Substitutions in a minibinder against a Streptomyces N-acetyltransferase

The target is an N-acetyltransferase from Streptomyces. Its site spans several strands and the loops and helices around them, mixing basic side chains with hydrophobic ones. Every structure and outcome here is computed, and none is a measurement of binding.

Target sequence: MSSEEQVPVTEQLIDNIDQGRFELCRDDDLVGWLYYTHLKPNRYALRHTEVEMSHRHEGVGGALVRRVFDEIRARGGTITAICPFVVDYLSRTTAHADLVDARHPGYSDRAAAESARVAAGG

Starting binder, 66 residues: NELERLFKKIKKAYRKAKREGKYSKQFVRELSRFIDVYDDDPSAAKLVNQLLSILSAEIMALKAKQ

Here is the predicted structure of the unmutated complex.
Amino acid sequence: MSSEEQVPVTEQLIDNIDQGRFELCRDDDLVGWLYYTHLKPNRYALRHTEVEMSHRHEGVGGALVRRVFDEIRARGGTITAICPFVVDYLSRTTAHADLVDARHPGYSDRAAAESARVAAGG
Amino acid sequence: NELERLFKKIKKAYRKAKREGKYSKQFVRELSRFIDVYDDDPSAAKLVNQLLSILSAEIMALKAKQ
């Protein structure tokens, strides 16, 4: 039995279709969630990311985005990057460039995405 | 221009619905039509991105059920 990198006891991504969000659970705790909507079949606009307050600084945001990207890729889909956290994540690597929808990529500039989010939250 | 006028109409309807705490079938239908028509249109990308940024999760879930 191999010893893995430090991974929480269990980690599971759940697609909550009724609420339009992917949910990351660790040991049955909902630790983060990412709201989405379909623009077309298999085109996912990733709109807003939340991390449960008590789980901040535990790598939840990055883990959530990675699992969501893996799931969308497995579905043969693409993403439209609206959420500032997702835009920032994409700006730090080229590993997921092929996942970004060519016709509707969303924001490539975190500042623009953040400005739009602040206006909505205002 | 026509695109900006349509976008403003949708934003106005959204602010009204948010203030009233409920979303009419007409609003959800108009939102769905705008997004469906313009999500592949590069000239509209900025406006569609802004719309997607400001709409609530509740509204987008209602759109998905259309």

At the start, binder Asp39 in helix 2 forms salt bridges with target Lys40 and Arg43, and Asp40 in the following loop pairs with target Arg43 and Arg103. Along binder helix 3, Val48 meets target His104, Asn49 and Leu52 lie against target Ile82, and Met60 reaches target Thr37 and Arg47. Each trial modifies the best design so far, called the parent.

Trial 1 puts phenylalanine in place of Leu52 and valine in place of Ala57, both in binder helix 3. The variant ranks worse. In the parent, the leucine rests on target Leu39 and Ile82, and the alanine on target Tyr35. Both replacements are hydrophobic but larger, so crowding is plausible, though the variant cannot be placed reliably enough to check.

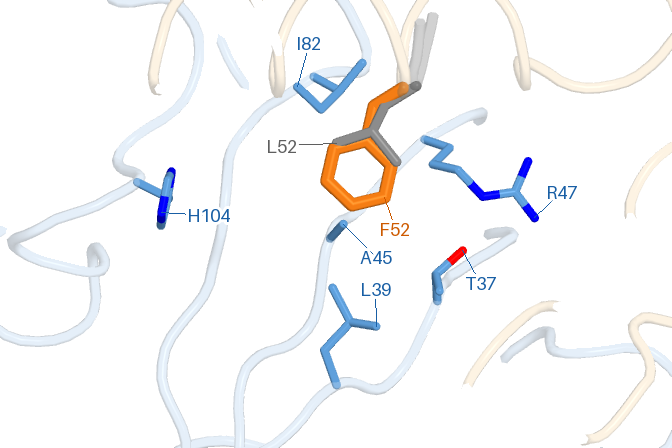
Phenylalanine (new, orange) in place of binder Leu52 (old, gray), with target Thr37, Leu39, Ala45 and Ile82 in blue. In every panel, a dashed line is a polar contact in that particular model; the text follows the consensus of the predictions, so the two can differ.

Trial 2 puts alanine in place of Asp39 in binder helix 2 and asparagine in place of Ser56 in helix 3. The calculation favors the pair. Ala39 gives up the aspartate's salt bridges but stays against target Leu39, and its backbone hydrogen-bonds to target Arg43 as well as His104. Asn56 lies along target Arg47 and hydrogen-bonds to it, where serine only grazed it.

Elsewhere, the backbone of binder Asp41 gains a hydrogen bond to target His104, while binder Asn49 loses its bond to that histidine and binder Asp36 its backbone bond to target Lys40. The amide's longer reach, the smaller residue at 39, or both may account for the gain. This variant becomes the parent.

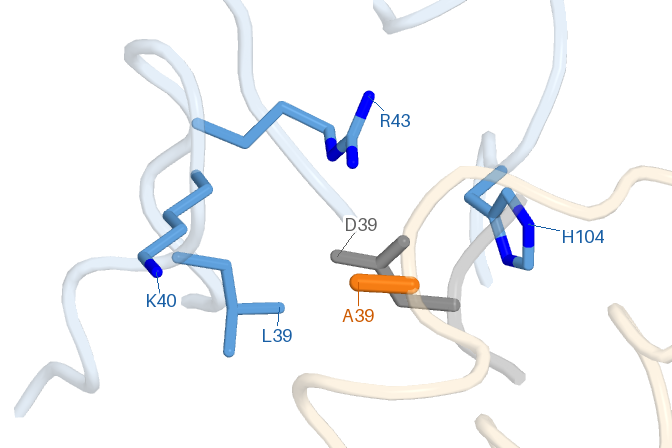
Alanine in place of binder Asp39, with target Leu39, Lys40, Arg43 and His104.

Trial 3 has methionine in place of Asp36 in binder helix 2 and tryptophan in place of Asp40 in the loop. The predicted loss is large. In the parent these aspartates pair with target Lys40 and with target Arg43 and Arg103, respectively. No dependable complex emerges, perhaps because neutral, hydrophobic side chains leave those charges without partners.

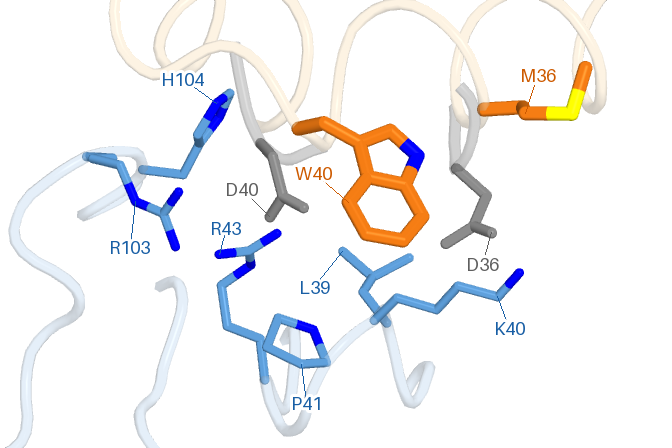
Binder Met36 and Trp40 overlaid on the parent's pose, near target Lys40, Arg43 and Arg103.

Trial 4, with lysine in place of Tyr38 in binder helix 2 and valine in place of Ile59 in helix 3, ranks far worse. The old side chains only brush target His104 and Arg47, respectively, yet the variant's placement is uncertain. Such light contacts do not explain the result.

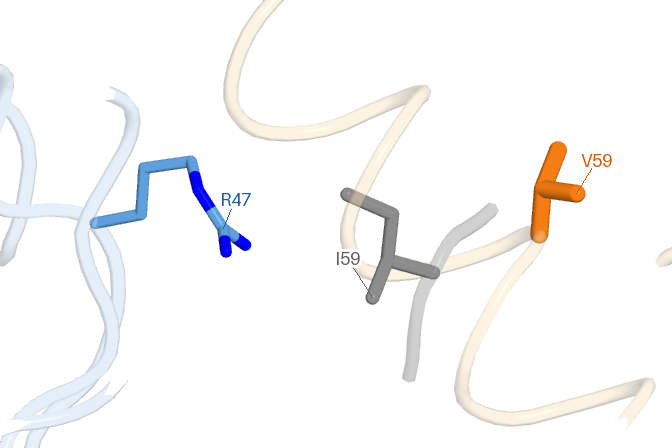
Valine in place of binder Ile59, overlaid on the parent's pose beside target Arg47.

Trial 5 sets tryptophan in place of Asp36 and phenylalanine in place of Ala39 in binder helix 2. It is expected to be a much weaker binder. The salt bridge to target Lys40 is no longer possible, and a ring must fit where the binder's backbone approaches target Arg43 and His104. Bulk may obstruct that approach, but the modelled arrangement is unreliable.

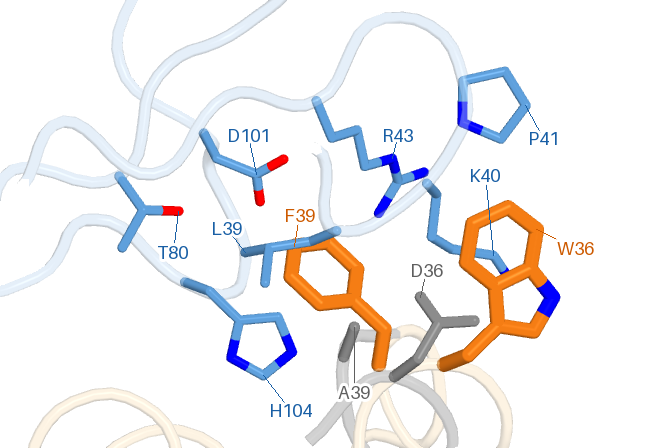
Binder Trp36 and Phe39, with target Leu39, Lys40, Arg43 and His104.

Trial 6 puts glutamine in place of Pro42 and aspartate in place of Asn49 in binder helix 3. Predicted affinity is far lower, with no well-defined binding mode. The parent's proline leans on target Arg103, and its asparagine nestles among target Ile82, Gly106 and Tyr107, bonding to the glycine's backbone. Aspartate has a similar shape but lacks the amide's hydrogen-bond donor, and its charge may be costly to bury.

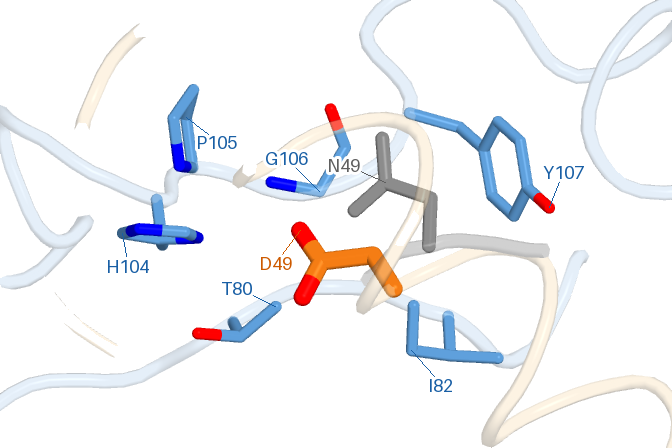
Aspartate in place of binder Asn49, overlaid on the parent's pose near target Ile82, Gly106 and Tyr107.

Trial 7 uses isoleucine in place of Asp36 in binder helix 2 and leucine in place of Ile54 in helix 3. The calculation disfavors it. Leu54 sits more fully against target Ala120, but Ile36 finds no lasting partner to replace target Lys40. Binder Asp41 and Val48 also lose contacts with target His104, and binder Asn49 its bond to target Gly106. These losses seem to outweigh the added packing.

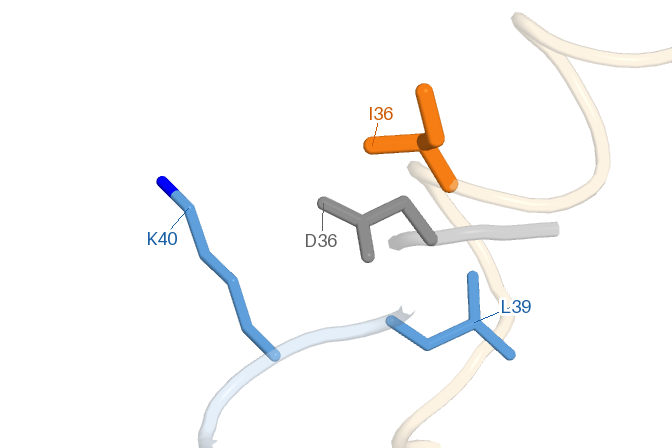
Isoleucine in place of binder Asp36, with target Leu39 and Lys40.

Trial 8 changes the binder's loop, with arginine in place of Asp40 and glutamate in place of Asp41. It ranks far worse. The parent's Asp40 pairs with target Arg43 and Arg103, and its Asp41 backbone bonds to target His104. The new contacts are unresolved, but an arginine facing arginines would probably be repelled.

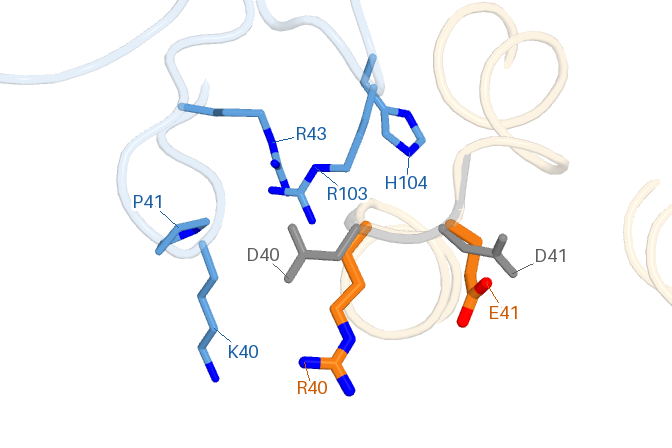
Binder Arg40 and Glu41 overlaid on the parent's pose, near target Arg43, Arg103 and His104.

Trial 9 has glycine in place of Ala44 and aspartate in place of Asn56 in binder helix 3. The result is a predicted loss. Asp56 trades the hydrogen bond with target Arg47 for a salt bridge, while Gly44 loses a faint contact with target His104. Glycine may loosen the helix, or the charge pair may be worth less than the neutral bond it replaces.

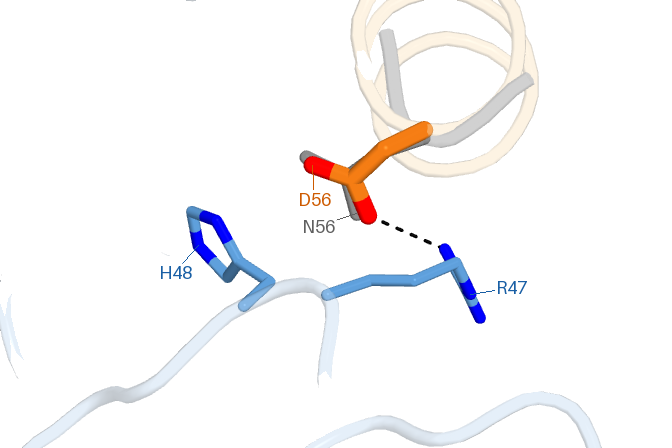
Aspartate in place of binder Asn56, with target Arg47 and His48.

Trial 10 puts phenylalanine in place of Ala45 and histidine in place of Leu52 in binder helix 3. It is strongly disfavored, and no trustworthy complex results. In the parent, the alanine skims target Arg103 and His104, and the leucine covers the target's own Ala45 and Ile82. A large ring may not fit at the first position, and a polar one may suit the hydrophobic second poorly.

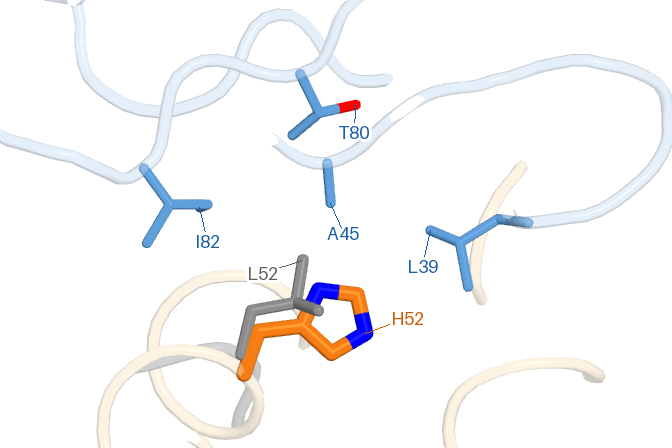
Histidine in place of binder Leu52, overlaid on the parent's pose near target Leu39, Ala45 and Ile82.

Trial 11, with glutamine in place of Ile54 and glycine in place of Ala57 in binder helix 3, gives a large predicted loss. Both original residues meet target Ala120, the isoleucine only lightly. The variant's position is uncertain, and lost nonpolar surface or a more flexible helix could be responsible.

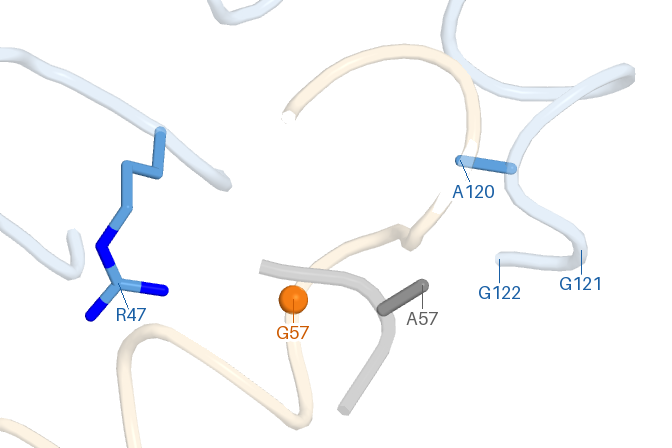
Glycine in place of binder Ala57, overlaid on the parent's pose near target Ala120, Gly121 and Gly122.

Trial 12 puts lysine in place of both Pro42 and Ile59 in binder helix 3. The variant is expected to bind much more weakly. The proline rests on target Arg103, and the isoleucine just reaches target Arg47. Each lysine would bring positive charge near an arginine, which may be why no convincing complex appears.

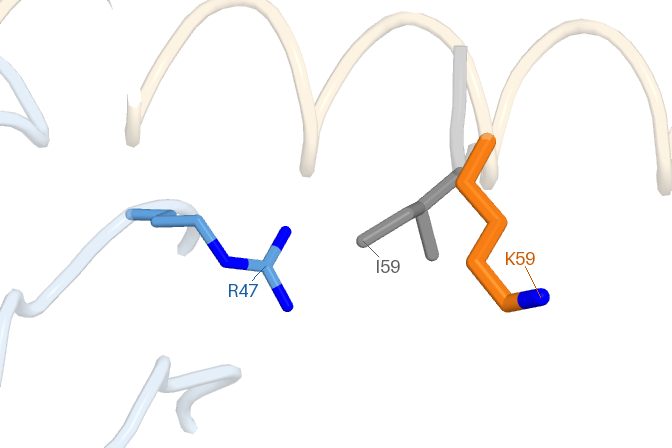
Lysine in place of binder Ile59, overlaid on the parent's pose beside target Arg47.

Trial 13 sets glutamine in place of Ser53 and aspartate in place of Leu55 in binder helix 3. It ranks worse. Gln53 exchanges serine's hydrogen bond to target Tyr107 for bonds to the backbone of target Ile82 and Ala113. Asp55 forms a salt bridge with target Arg47, where leucine only grazed target Thr37. However, binder Asp41 loses its bond to target His104, and binder Asn49 comes away from target Gly106. The new contacts apparently do not repay this disturbance.

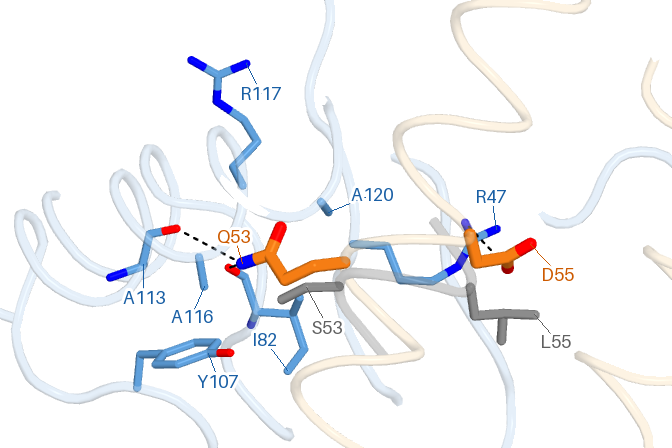
Binder Gln53 and Asp55, with target Arg47, Ile82, Tyr107 and Ala113.

Trial 14 has tyrosine in place of Ala45 and histidine in place of Val48 in binder helix 3. Predicted affinity is much lower. The parent's valine sits against target His104, with the alanine just touching it. Aromatic rings could crowd that histidine, although the variant is too poorly located to show this.

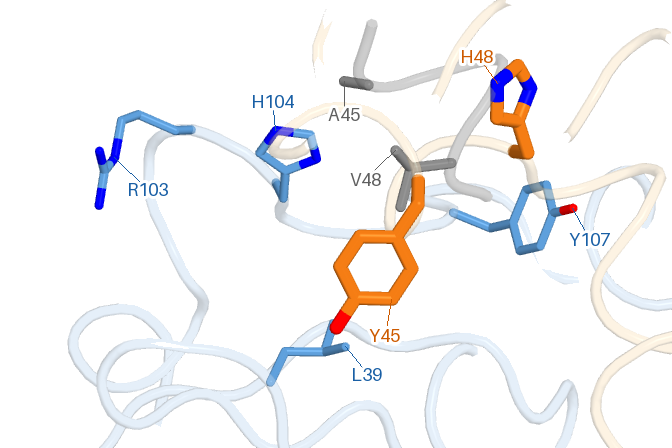
Binder Tyr45 and His48 overlaid on the parent's pose, near target Arg103, His104 and Tyr107.

Trial 15 puts glutamate in place of Ala39 in binder helix 2 and lysine in place of Asn49 in helix 3. The calculation strongly disfavors it and settles on no clear arrangement. The alanine lies close to target Leu39, Arg43 and His104, and the asparagine bonds to target Gly106 and Tyr107. Long, charged side chains may fit these spots badly, even with basic residues near the glutamate.

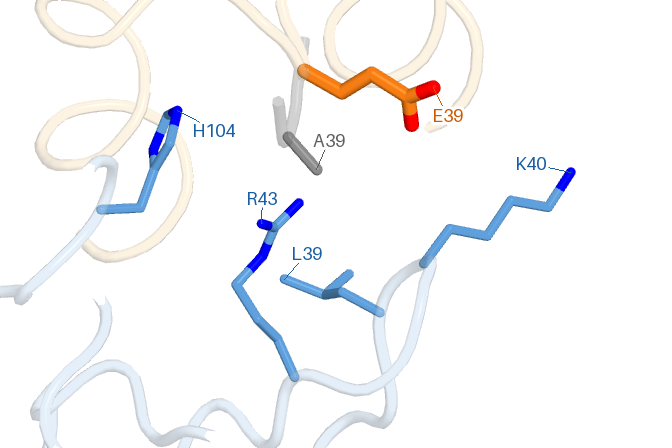
Glutamate in place of binder Ala39, overlaid on the parent's pose near target Leu39, Lys40 and Arg43.

Trial 16, with glutamine in place of Asn56 and asparagine in place of Lys63 in binder helix 3, ranks far worse. The parent's Asn56 bonds to target Arg47, and its Lys63 bonds to target Gln19 while lying on target Tyr35. The new contacts cannot be assigned. One side chain grows and the other shrinks, so reach may matter at either position.

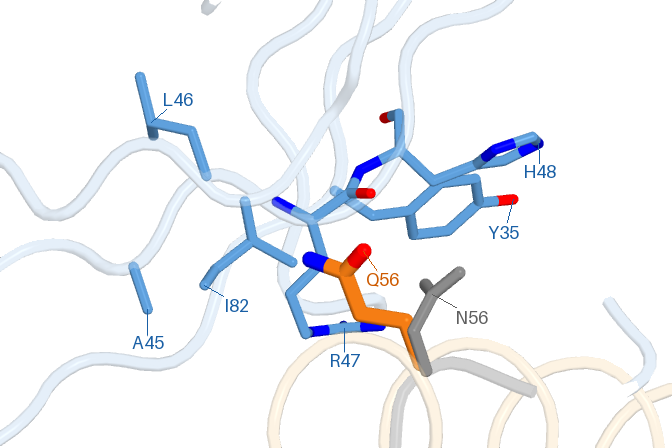
Glutamine in place of binder Asn56, overlaid on the parent's pose near target Tyr35, Arg47 and His48.

Trial 17 puts asparagine in place of Tyr14 in binder helix 1 and arginine in place of Glu58 in helix 3. The result is a predicted gain. Asn14 hydrogen-bonds to the backbone of target Ala120, as tyrosine did, and binder position 58 has no persistent target contact before or after. The contacts therefore leave the gain unexplained. Both substitutions pass into the parent.

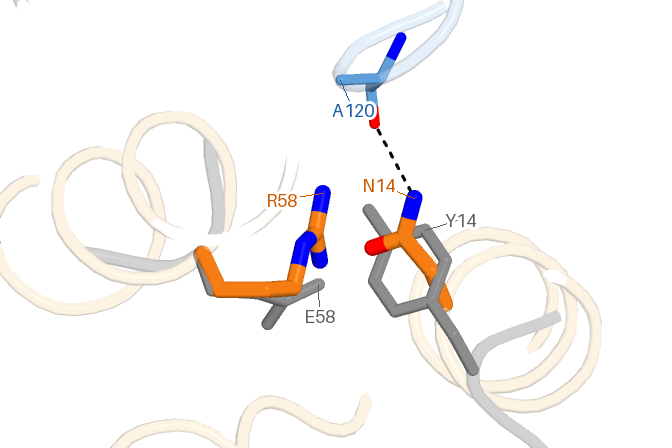
Binder Asn14 and Arg58, with target Ala120.

Trial 18 has tyrosine in place of Asn56 and glutamine in place of Ile59 in binder helix 3. Predicted affinity is far lower. Tyr56 spreads over target Tyr35, Arg47 and His48, and the hydrogen bond to that arginine passes to Gln59, where isoleucine made little contact. Binder Ala39 gains contact with target Leu39, but binder Asn49 and Ser53 lose their bonds to target Tyr107, and the serine leaves target Ala116. The larger ring may be displacing the helix.

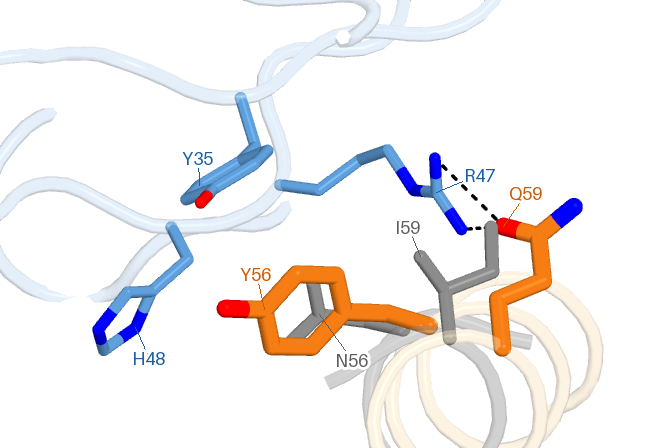
Binder Tyr56 and Gln59, with target Tyr35, Arg47 and His48.

Trial 19 sets serine in place of Tyr38 in binder helix 2 and phenylalanine in place of Asp40 in the loop. The predicted loss is large, and the binder has no reliable placement. The parent's Tyr38 bonds to target His104 through its backbone, which serine could in principle also do. Phenylalanine cannot form the salt bridges to target Arg43 and Arg103, a plausible though unisolated cause.

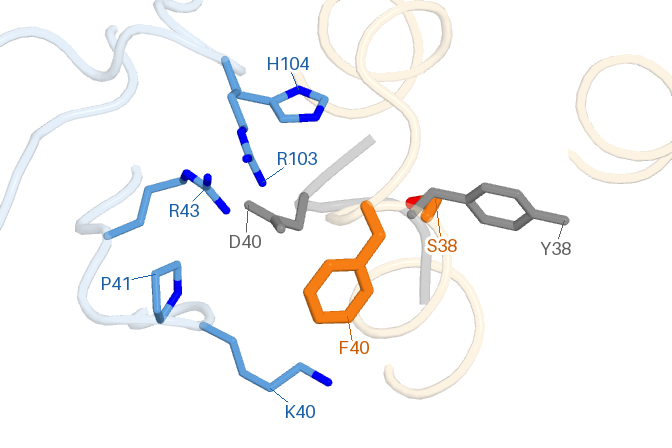
Binder Ser38 and Phe40 overlaid on the parent's pose, near target Arg43, Arg103 and His104.

The best design is the one from trial 17, carrying Asn14, Ala39, Asn56 and Arg58. It ranks far better than the start, and its interface is predicted with confidence.

Final sequence: NELERLFKKIKKANRKAKREGKYSKQFVRELSRFIDVYADDPSAAKLVNQLLSILNARIMALKAKQ

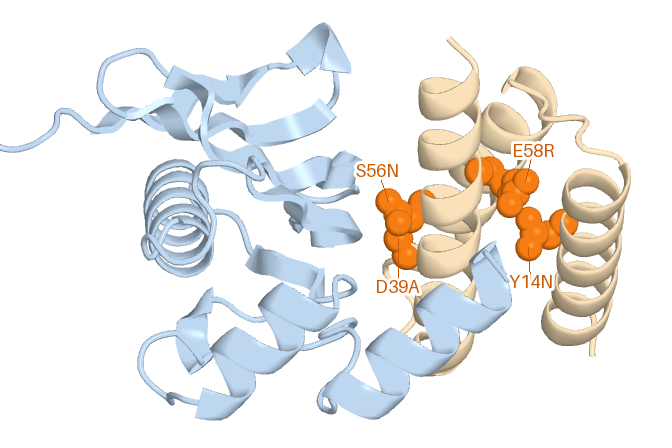
The final complex, with the target pale blue, the binder pale orange and side chains that differ from the start as orange spheres.

Because substitutions always come in pairs here, preferences at single positions are inferences. Around the binder's loop, the predictions favor a small residue at 39 and an acid at 40 facing target Arg43 and Arg103. Target His104 is held by the backbone of binder residues 38, 39 and 41 and by the binder's compact Ala45 and Val48.

Further along binder helix 3, they favor asparagine at 49 against target Gly106 and Tyr107, an aliphatic leucine at 52 on target Ala45 and Ile82, serine at 53 for target Tyr107, and a short neutral amide at 56 for target Arg47. Binder Ala57 meets target Ala120, while binder Met60 and Lys63 cover target Tyr35.

The predictions weigh against bulky rings at the close-fitting positions, positive charge facing the target's arginines, glycine in helix 3, and hydrophobic replacements for binder Asp36 or Asp40. An added salt bridge does not ensure a predicted gain, and the favored designs keep their hydrogen bonds to the target loop running from His104 to Tyr107.